A nanobody against an M67 family metallopeptidase

The nanobody (VHH) covered a patch of the Niallia endozanthoxylica M67 family metallopeptidase made of one helix face and neighbouring loops. Structures and binding outcomes alike were predicted from computer models, not measured.

Target sequence: MKKLVWDAMVDHCLQEAPYEACGLISGKGGKNETIWKMENIEHSSTRFAMDVKQMERVFKTMKLQGEELTGIYHSHPTALPYPSRNDIKNVHYPNAAYFIVSLSFGKPNVKCYRIKNSLVTHLKINVF

Starting binder: EVQLVESGGGLVQAGGSLRLSCVASGIIVSKNYIAWYRQPPGNERDWVATIFRTFIRYADSVKGRFTVSRDNAKNTLYLQMNSLEPEDTATYYCWDYRNEIWGQGTLVTVSS

The two are predicted to dock like this:
């Protein structure tokens, strides 16, 4: 993950607190990595959802830029950086990396997971 | 140049109160994620409290006793510490997330 994308993701999560923030990340190999800040239509501190039509427009724009969905992020303003039961249940893009930004203890803490068939696998984040 | 300057530390008896100040320059406290940390003698720095806009969090060890606030006109953060215990003895720092800047610290000593 590019440092600029990491910083933008964390900044977005801080700006939306105490509500959960969410968004999409796209890329093309190691050359490009783009953040797409999305509205959390739930307006909630414990849940998030994105508008389906907005997601479709963003996916089309990703494609026009030669990029693909590589990640999905959301924040846990008051919880640990581990997927909740609802997070696991509501996975619609199992090939994406899931970034969770926890704001519950001191400095922001970011963890990354693959979530597939209700199985959670911790992924290593390399920032460059 | 970003600077954070803590003040208001001192010696207080257990059960007493102190109010710490963190005066910022080079950043606007209302627009930055700023935290209070403390370092007990011979130990690592521990998180105490965070304030960013309306987002406020406390460590479990200080909940109900400590209150963080800010005065935007003075570009200053405060840490109101009530019901102080000897275990609260530490050097208290404010910290800015974005610039990774610490203040010089202010010593709080709580005597039994």
């Amino acid at each position: 993950m590019k440092k600029l994308v990491w910083d933008a993701m964390v900044d977005h999560c801080l700006q939306e607190a105490p509500y959960e923030a969410c968004g999409l990340i796209s890329g093309k190999g190691g050359k490009n990595e783009t953040i797409w800040k999305m509205e959390n239509i739930e307006h909630s501190s414990t849940r998030f959802a994105m508008d389906v039509k907005q997601m479709e427009r963003v996916f089309k724009t990703m494609k026009l830029q030669g990029e693909e969905l590589t990640g999905i992020y959301h924040s846990h303003p008051t919880a640990l950086p581990y997927p909740s039961r609802n997070d696991i249940k509501n996975v619609h893009y199992p090939n994406a990396a899931y970034f969770i930004v926890s704001l519950s203890f001191g400095k922001p803490n970011v963890k990354c997971y693959r979530i597939k068939n209700s199985l959670v696998t911790h992924l290593k984040i390399n920032v460059f | 140049e970003v600077q954070l300057v803590e003040s208001g530390g001192g010696l207080v008896q257990a059960g007493g109160s102190l109010r710490l100040s963190c005066v910022a320059s080079g950043i606007i406290v209302s627009k930055n994620y700023i935290a209070w940390y403390r370092q007990p003698p011979g130990n690592e720095r521990d998180w105490v409290a965070t304030i960013f806009r309306t987002f406020i969090r406390y460590a479990d060890s200080v909940k109900g006793r400590f209150t963080v606030s800010r005065d935007n006109a003075k570009n200053t953060l405060y840490l109101q510490m009530n019901s102080l215990e000897p275990e609260d003895t530490a050097t208290y720092y404010c910290w800015d997330y974005r610039n990774e800047i610490w203040g010089q610290g202010t010593l709080v000593t709580v005597s039994s």

Residues are numbered sequentially along each chain, not by an antibody scheme. The target's helix presented Val10, Asp11 and Leu14, and its loops Ala17 and the stretch from Leu103 to Pro108. Each round was compared with the parent, the best design up to that point.

Round 1. The F52V+Y97R variant was predicted to bind less tightly than the parent. Binder Phe52 in CDR2 had rested on the target's Leu14, and Tyr97 in CDR3 on its Val10 and Pro108. The variant could not be placed reliably. A charged arginine may suit that nonpolar patch poorly, but the substitutions were not tested separately.

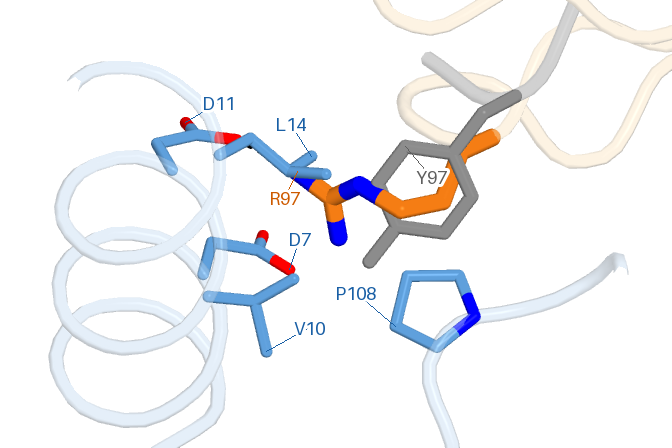
Y97R near target Val10, Asp11, Leu14 and Pro108, with the old side chain gray, the new one orange and target residues blue. These views use one predicted model apiece and draw its polar contacts as dashes; only those that persist from model to model count as bonds in the text.

Round 2. The predicted outcome for R98Y, against the parent, was a loss. Binder Arg98 in CDR3 had formed a salt bridge with the target's Asp11, and the variant's position was uncertain. Tyrosine cannot supply the positive charge, which probably explains the result.

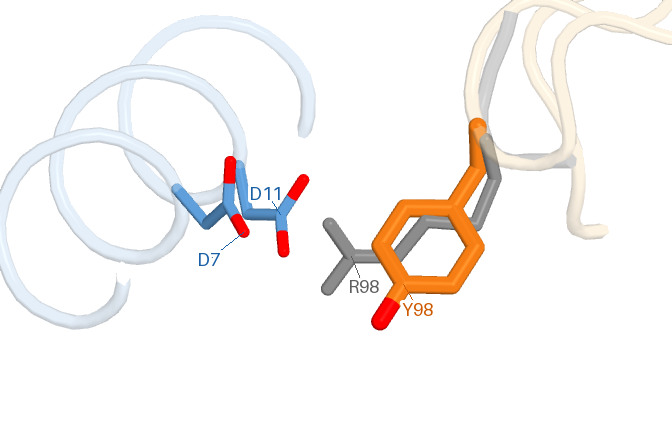
R98Y, overlaid on the parent's pose, near target Asp7 and Asp11.

Round 3. Versus the parent, N32R+T50S+F52V+F55L was predicted to be much the stronger binder, and it became the new parent. In CDR2, Leu55 kept the phenylalanine's contacts with the target's Ala17 and Leu103 and added Pro18 and Pro77, while Val52 still met Leu14. Binder Ser50 only grazed the target, and Arg32 made no lasting contact. Binder Tyr33 and Tyr37 gained hydrogen bonds to the target backbone at Phe105 and Gly106, respectively. Smaller CDR2 side chains may have allowed closer seating, though no single substitution could be credited.

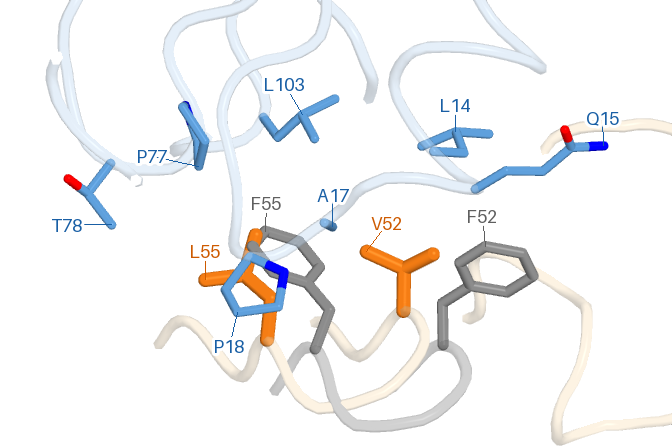
F55L and F52V near target Leu14, Ala17, Pro18, Pro77 and Leu103.

Round 4. Carrying E100D, the modelled complex appeared more stable than the parent's, and the substitution was kept. Neither glutamate nor the shorter aspartate at this CDR3 position touched the target consistently, so the contacts did not explain the gain.

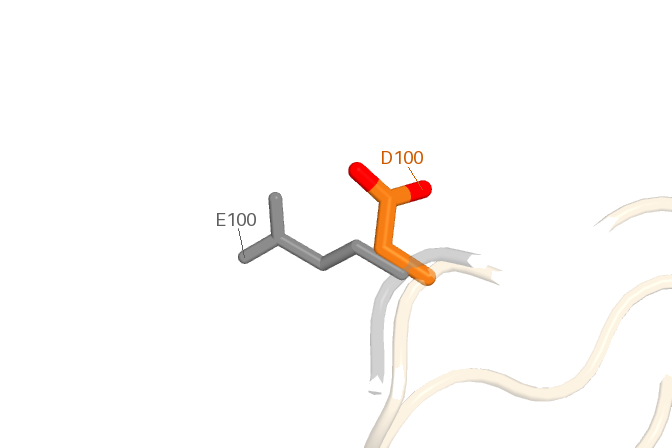
E100D, with no target residue close enough to be drawn.

Round 5. After R53F+Y97F, the binder was predicted to hold the target far more loosely than the parent did. Binder Arg53 in CDR2 had hydrogen-bonded to the backbone of the target's Gln15 and Ala17, and Tyr97 had covered Val10, Leu14 and Pro108. No dependable pose emerged. Phenylalanine's side chain cannot replace arginine's hydrogen bonds, although losing the tyrosine hydroxyl may also have mattered.

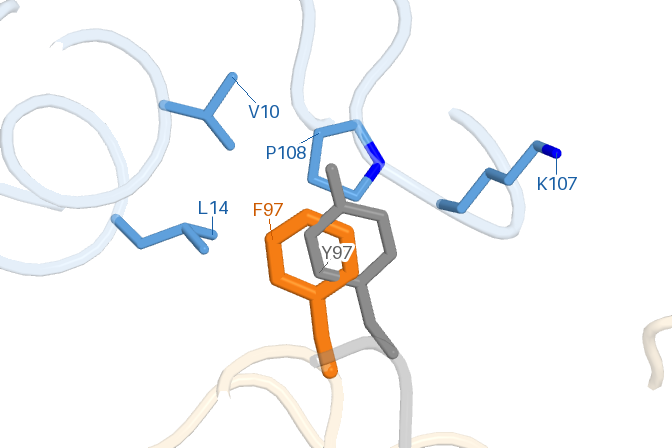
Y97F near target Val10, Leu14, Lys107 and Pro108.

Round 6. The R32N+V52F+L55F+D100R variant was predicted to bind far less tightly than the parent, and its placement was unreliable. It undid most of round 3 and reversed the charge at binder position 100. Phenylalanines returned where Val52 and Leu55 had fitted against the target's Leu14 and the patch around Pro18. Crowding was a plausible cause, but was not isolated.

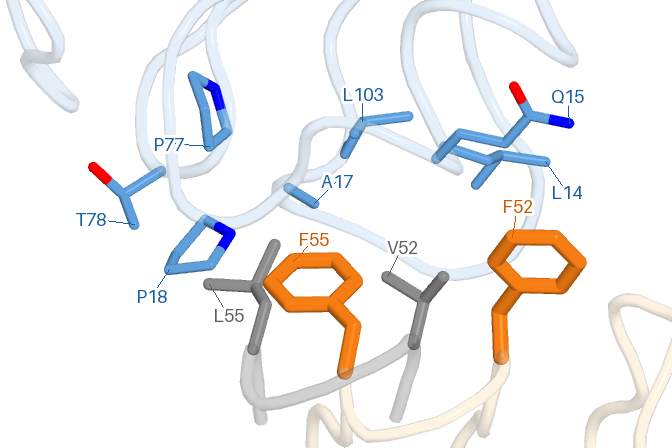
L55F and V52F near target Leu14, Ala17, Pro18, Pro77 and Leu103.

Round 7. For R53K, the computed outcome against the parent was a wash, and arginine stayed. Binder Lys53 kept the hydrogen bond to the target's Gln15 backbone and still lay against Ala17, but no longer bonded to it. A long, positively charged donor of either kind seemed sufficient.

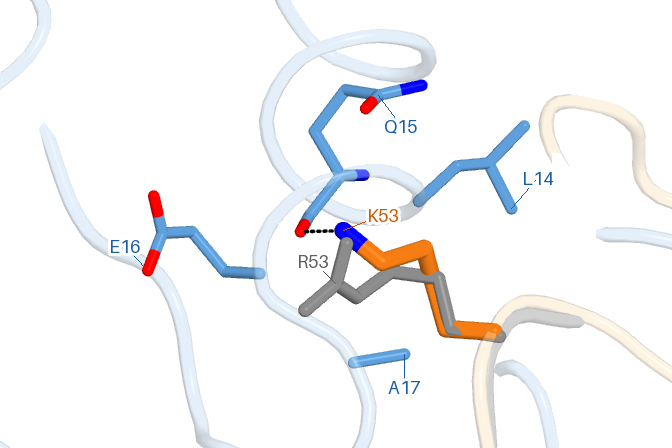
R53K near target Leu14, Gln15, Glu16 and Ala17.

Round 8. Versus the parent, Y33G+V52I+R53K+R57K was predicted to be a much weaker binder. Binder Tyr33 in CDR1 had lain between the target's Leu14 and its Gly106–Pro108 loop, hydrogen-bonding to the backbone at Phe105 and Lys107. The variant found no trustworthy pose. Removing that whole side chain was the likeliest cause, since R53K had been tolerated and the other substitutions were conservative.

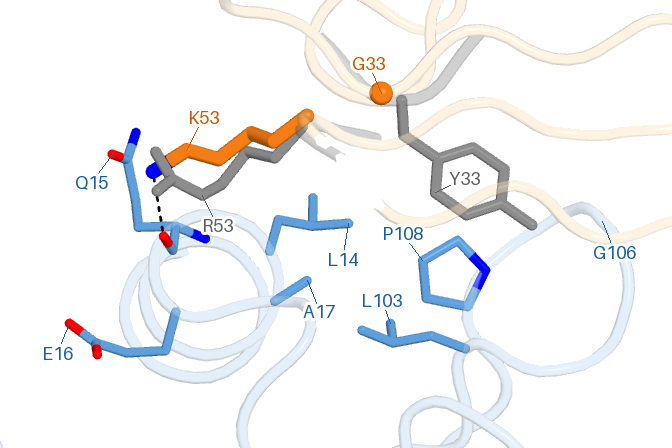
Y33G and R53K near target Leu14, Gln15, Ala17, Gly106 and Pro108.

Round 9. Carrying R53K+R57F, the modelled complex appeared about as stable as the parent's, and the parent was retained. Binder Arg57 in CDR2 had touched the target's Thr78; Phe57 also reached Leu103 and Ser104, and binder Tyr33 gained contact with Leu103. However, binder Leu55 lost the target's Ala17 and Leu103, and Tyr37 no longer pressed against Gly106. The gains and losses may have cancelled.

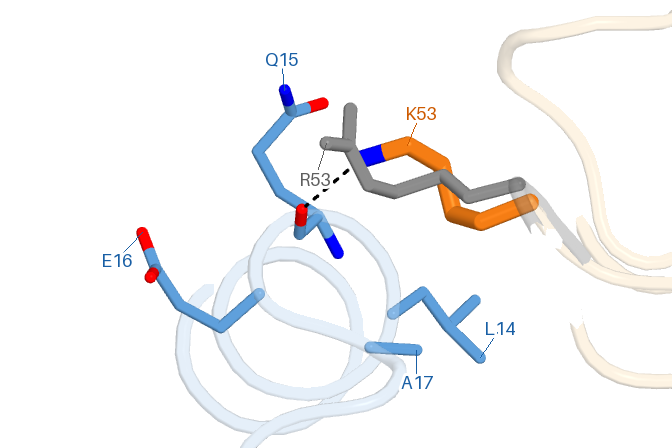
R53K beside target Leu14, Gln15, Glu16 and Ala17.

Round 10. After Y33S, the binder's predicted hold on the target was far looser than the parent's, and its pose was uncertain. Serine retains a hydroxyl but lacks the ring that had spanned the target's Leu14 and Gly106–Pro108. This lone substitution suggested that binder position 33 needed nonpolar bulk.

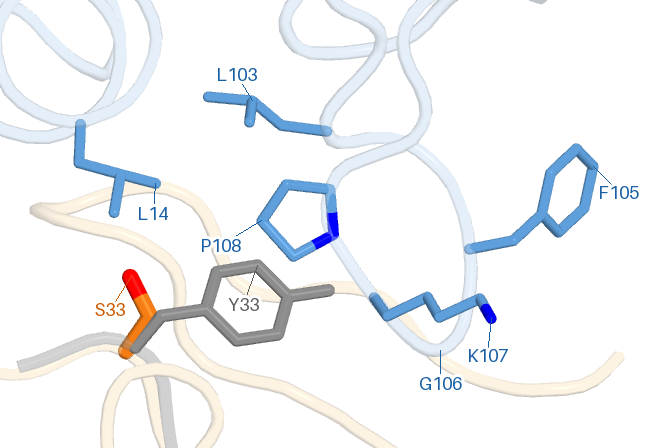
Y33S, overlaid on the parent's pose, near target Leu14 and Leu103–Pro108.

Round 11. The R57N variant was predicted to bind more tightly than the parent and replaced it. Binder Asn57 gave up the arginine's contact with the target's Thr78, hydrogen-bonded to the Pro77 backbone and rested against Ser104. Binder Tyr33 gained packing and a backbone hydrogen bond at the target's Leu103. The short amide probably suited this spot because it could bond without displacing neighbouring Leu55.

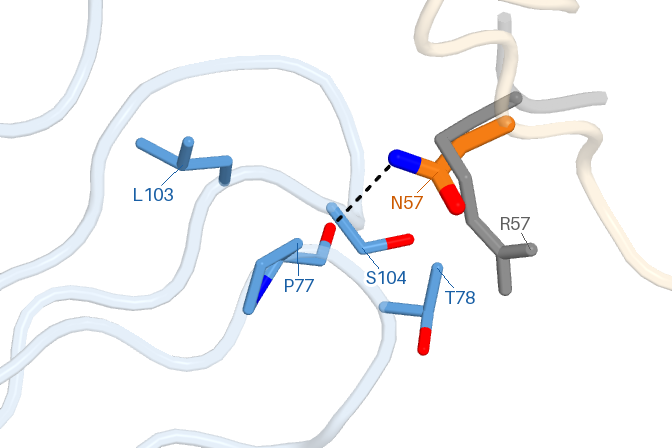
R57N near target Pro77, Thr78, Leu103 and Ser104.

Round 12. The predicted outcome for Y33R+L55Y+W95T+Y97R, against the parent, was a large loss. The binder gave up the rings of Tyr33 and Tyr97, which had both met the target's Leu14 and Pro108, and of Trp95 in CDR3, which had lain along Lys107. Position 55 also grew bulkier. No reliable pose remained, plausibly because so much nonpolar packing was disrupted at once.

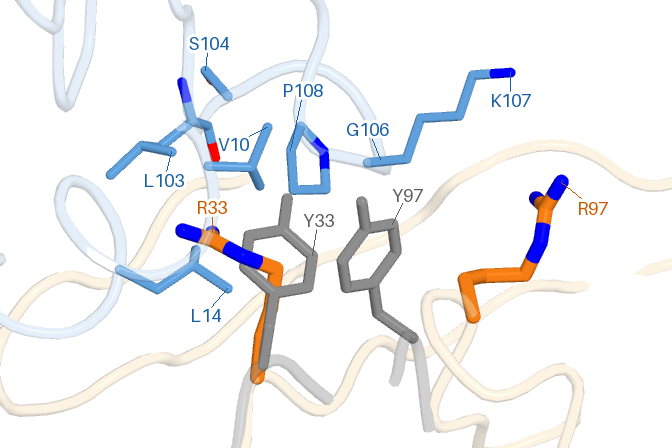
Y33R and Y97R, overlaid on the parent's pose, near target Val10, Leu14 and Pro108.

Round 13. Versus the parent, Y33P+S50A+R53K+L55D was expected to bind far more weakly, and it could not be positioned with confidence. Proline removed the binder's aromatic ring at 33, and aspartate put a charge where Leu55 had met the target's nonpolar Ala17, Pro18, Pro77 and Leu103. Either seemed a likelier cause than the mild substitutions at 50 and 53.

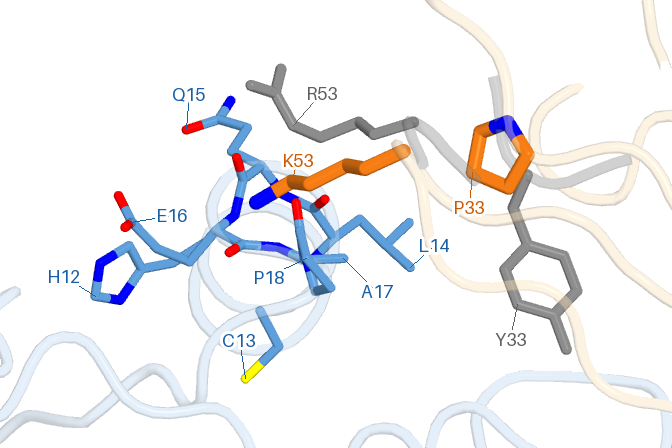
Y33P and R53K, overlaid on the parent's pose, near target His12–Pro18.

Round 14. Carrying Y33W+R53I+L55F+N57D, the modelled complex appeared far less stable than the parent's, with no settled pose. Binder positions 33 and 55 both grew, while 53 and 57 lost side chains able to donate hydrogen bonds to the target backbone around Gln15 and Pro77. Crowding and lost bonds could both have contributed, so tryptophan could not be judged alone.

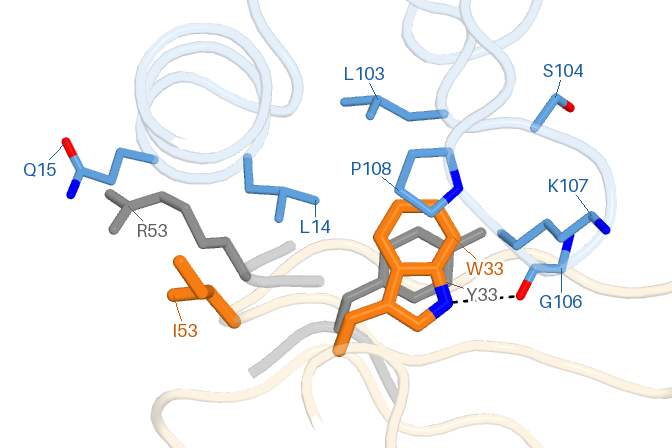
Y33W and R53I near target Leu14, Gln15, Leu103 and Pro108.

Round 15. After R53E+L55Q, the binder was predicted to hold on far more loosely than the parent, in no well-defined position. Binder Glu53 could not donate arginine's hydrogen bonds to the target's Gln15 and Ala17 backbone, and Gln55 brought a polar group to the nonpolar patch at Pro18 and Leu103. Either mismatch might have been responsible.

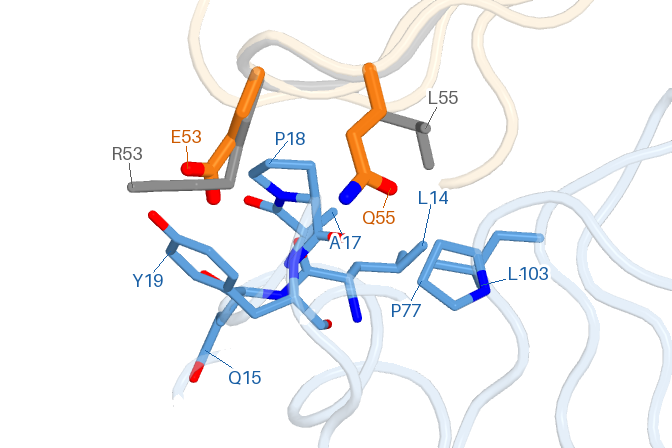
L55Q and R53E, overlaid on the parent's pose, near target Gln15, Ala17, Pro18 and Leu103.

Round 16. The N57Y variant was predicted to bind far less tightly than the parent. Binder Tyr57 kept a hydrogen bond to the target's Pro77 backbone and lay against Pro77, Leu103 and Ser104. Meanwhile, binder Leu55 lost Pro77 and Leu103, and Tyr33 lost its packing against Leu103. The ring appeared to take surface from its neighbours, much as phenylalanine had in round 9.

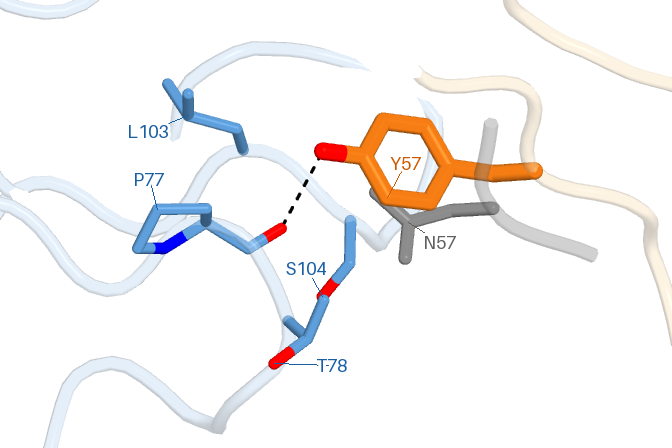
N57Y near target Pro77, Thr78, Leu103 and Ser104.

Round 17. For L55I+N57Y, the computed outcome against the parent was a large loss. Binder Tyr57 made the same contacts as in round 16, and Ile55 reached only the target's Ala17 and Pro18. Binder Tyr33 and Tyr37 lost packing against the target's Leu103 and Gly106, respectively, although Arg98 gained some against Asp11. Isoleucine evidently did not make up for the tyrosine.

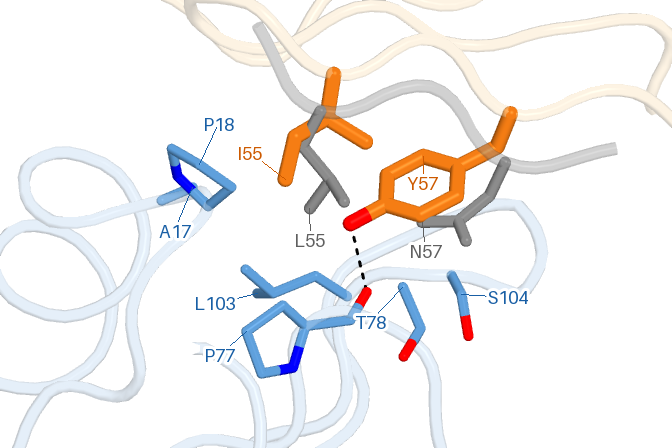
N57Y and L55I near target Ala17, Pro18, Pro77, Leu103 and Ser104.

Round 18. Versus the parent, Y33D+S50F+L55F+N57I was predicted to be much the weaker binder, and its pose was unresolved. Aspartate replaced the binder's ring beside the target's Leu14, phenylalanines added bulk at 50 and 55 near Leu103, and isoleucine removed the amide that had bonded to Pro77. Any of these could have contributed.

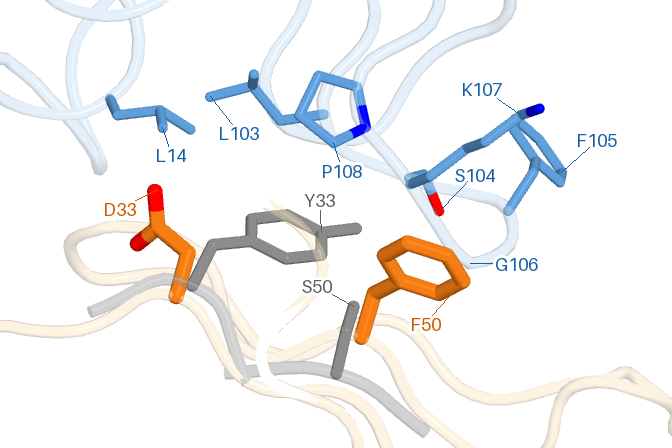
Y33D and S50F, overlaid on the parent's pose, near target Leu14 and Leu103–Pro108.

Round 19. Carrying Y33F+N99S, the modelled complex appeared more stable than the parent's, and both substitutions were kept. Binder Phe33 still lay against the target's Leu14, Gly106, Lys107 and Pro108, but lost the tyrosine's hydrogen bonds and its contact with Leu103. Binder Ser50 gained a hydrogen bond to the target's Phe105 backbone, while position 99 in CDR3 made no lasting contact before or after. The ring seemed to matter more than its hydroxyl, though the gain could not be assigned to either substitution.

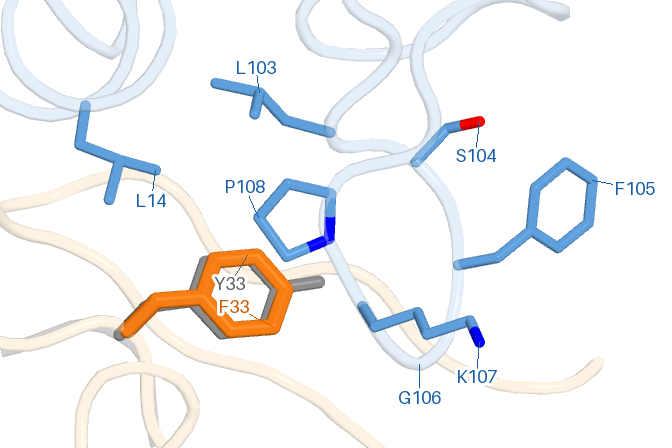
Y33F near target Leu14 and Leu103–Pro108.

The round 19 design was the best overall, carrying N32R+Y33F+T50S+F52V+F55L+R57N+N99S+E100D. It was predicted to bind far more tightly than the starting design, with a confidently modelled interface.

Final binder: EVQLVESGGGLVQAGGSLRLSCVASGIIVSKRFIAWYRQPPGNERDWVASIVRTLINYADSVKGRFTVSRDNAKNTLYLQMNSLEPEDTATYYCWDYRSDIWGQGTLVTVSS

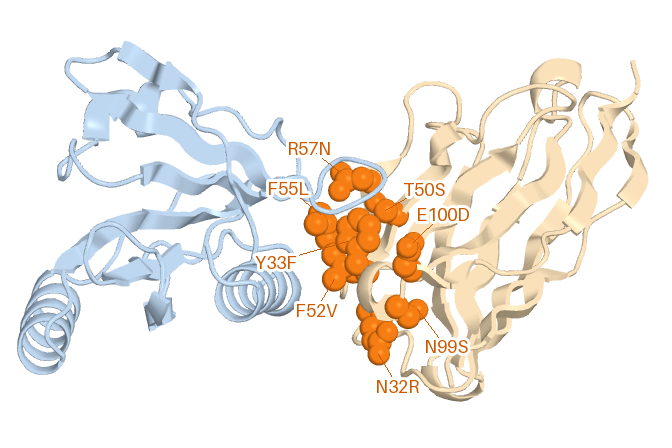
The whole final complex, with the target pale blue, the binder pale orange and side chains that differ from the start as orange spheres.

The predictions favored a nonpolar core over the target's Val10, Leu14 and Gly106–Pro108 loop, supplied by a phenylalanine or tyrosine ring at binder position 33 together with Tyr97 and Trp95. Framework Trp47 lay against the target's Phe105 and Gly106. In CDR2, they favored modest aliphatic side chains, with Val52 on the target's Leu14 and Leu55 among Ala17, Pro18, Pro77 and Leu103, although those preferences came from combined substitutions.

Around that core, the models favored a positive charge at binder position 98 for the target's Asp11, and hydrogen-bond donors for its exposed backbone. These were arginine or lysine at 53 for Gln15, asparagine at 57 for Pro77 and Leu103, Ser50 for Phe105 and Tyr37 for Gly106. Binder Arg32, Ser99 and Asp100 had no evident role at the interface.

The clearest predicted penalties came from serine at binder position 33, tyrosine at 57 and loss of the charge at 98. Designs that put charge at 33 or 97, removed the donor at 53, or made 55 polar or aromatic also fared poorly in the models, though always alongside other substitutions.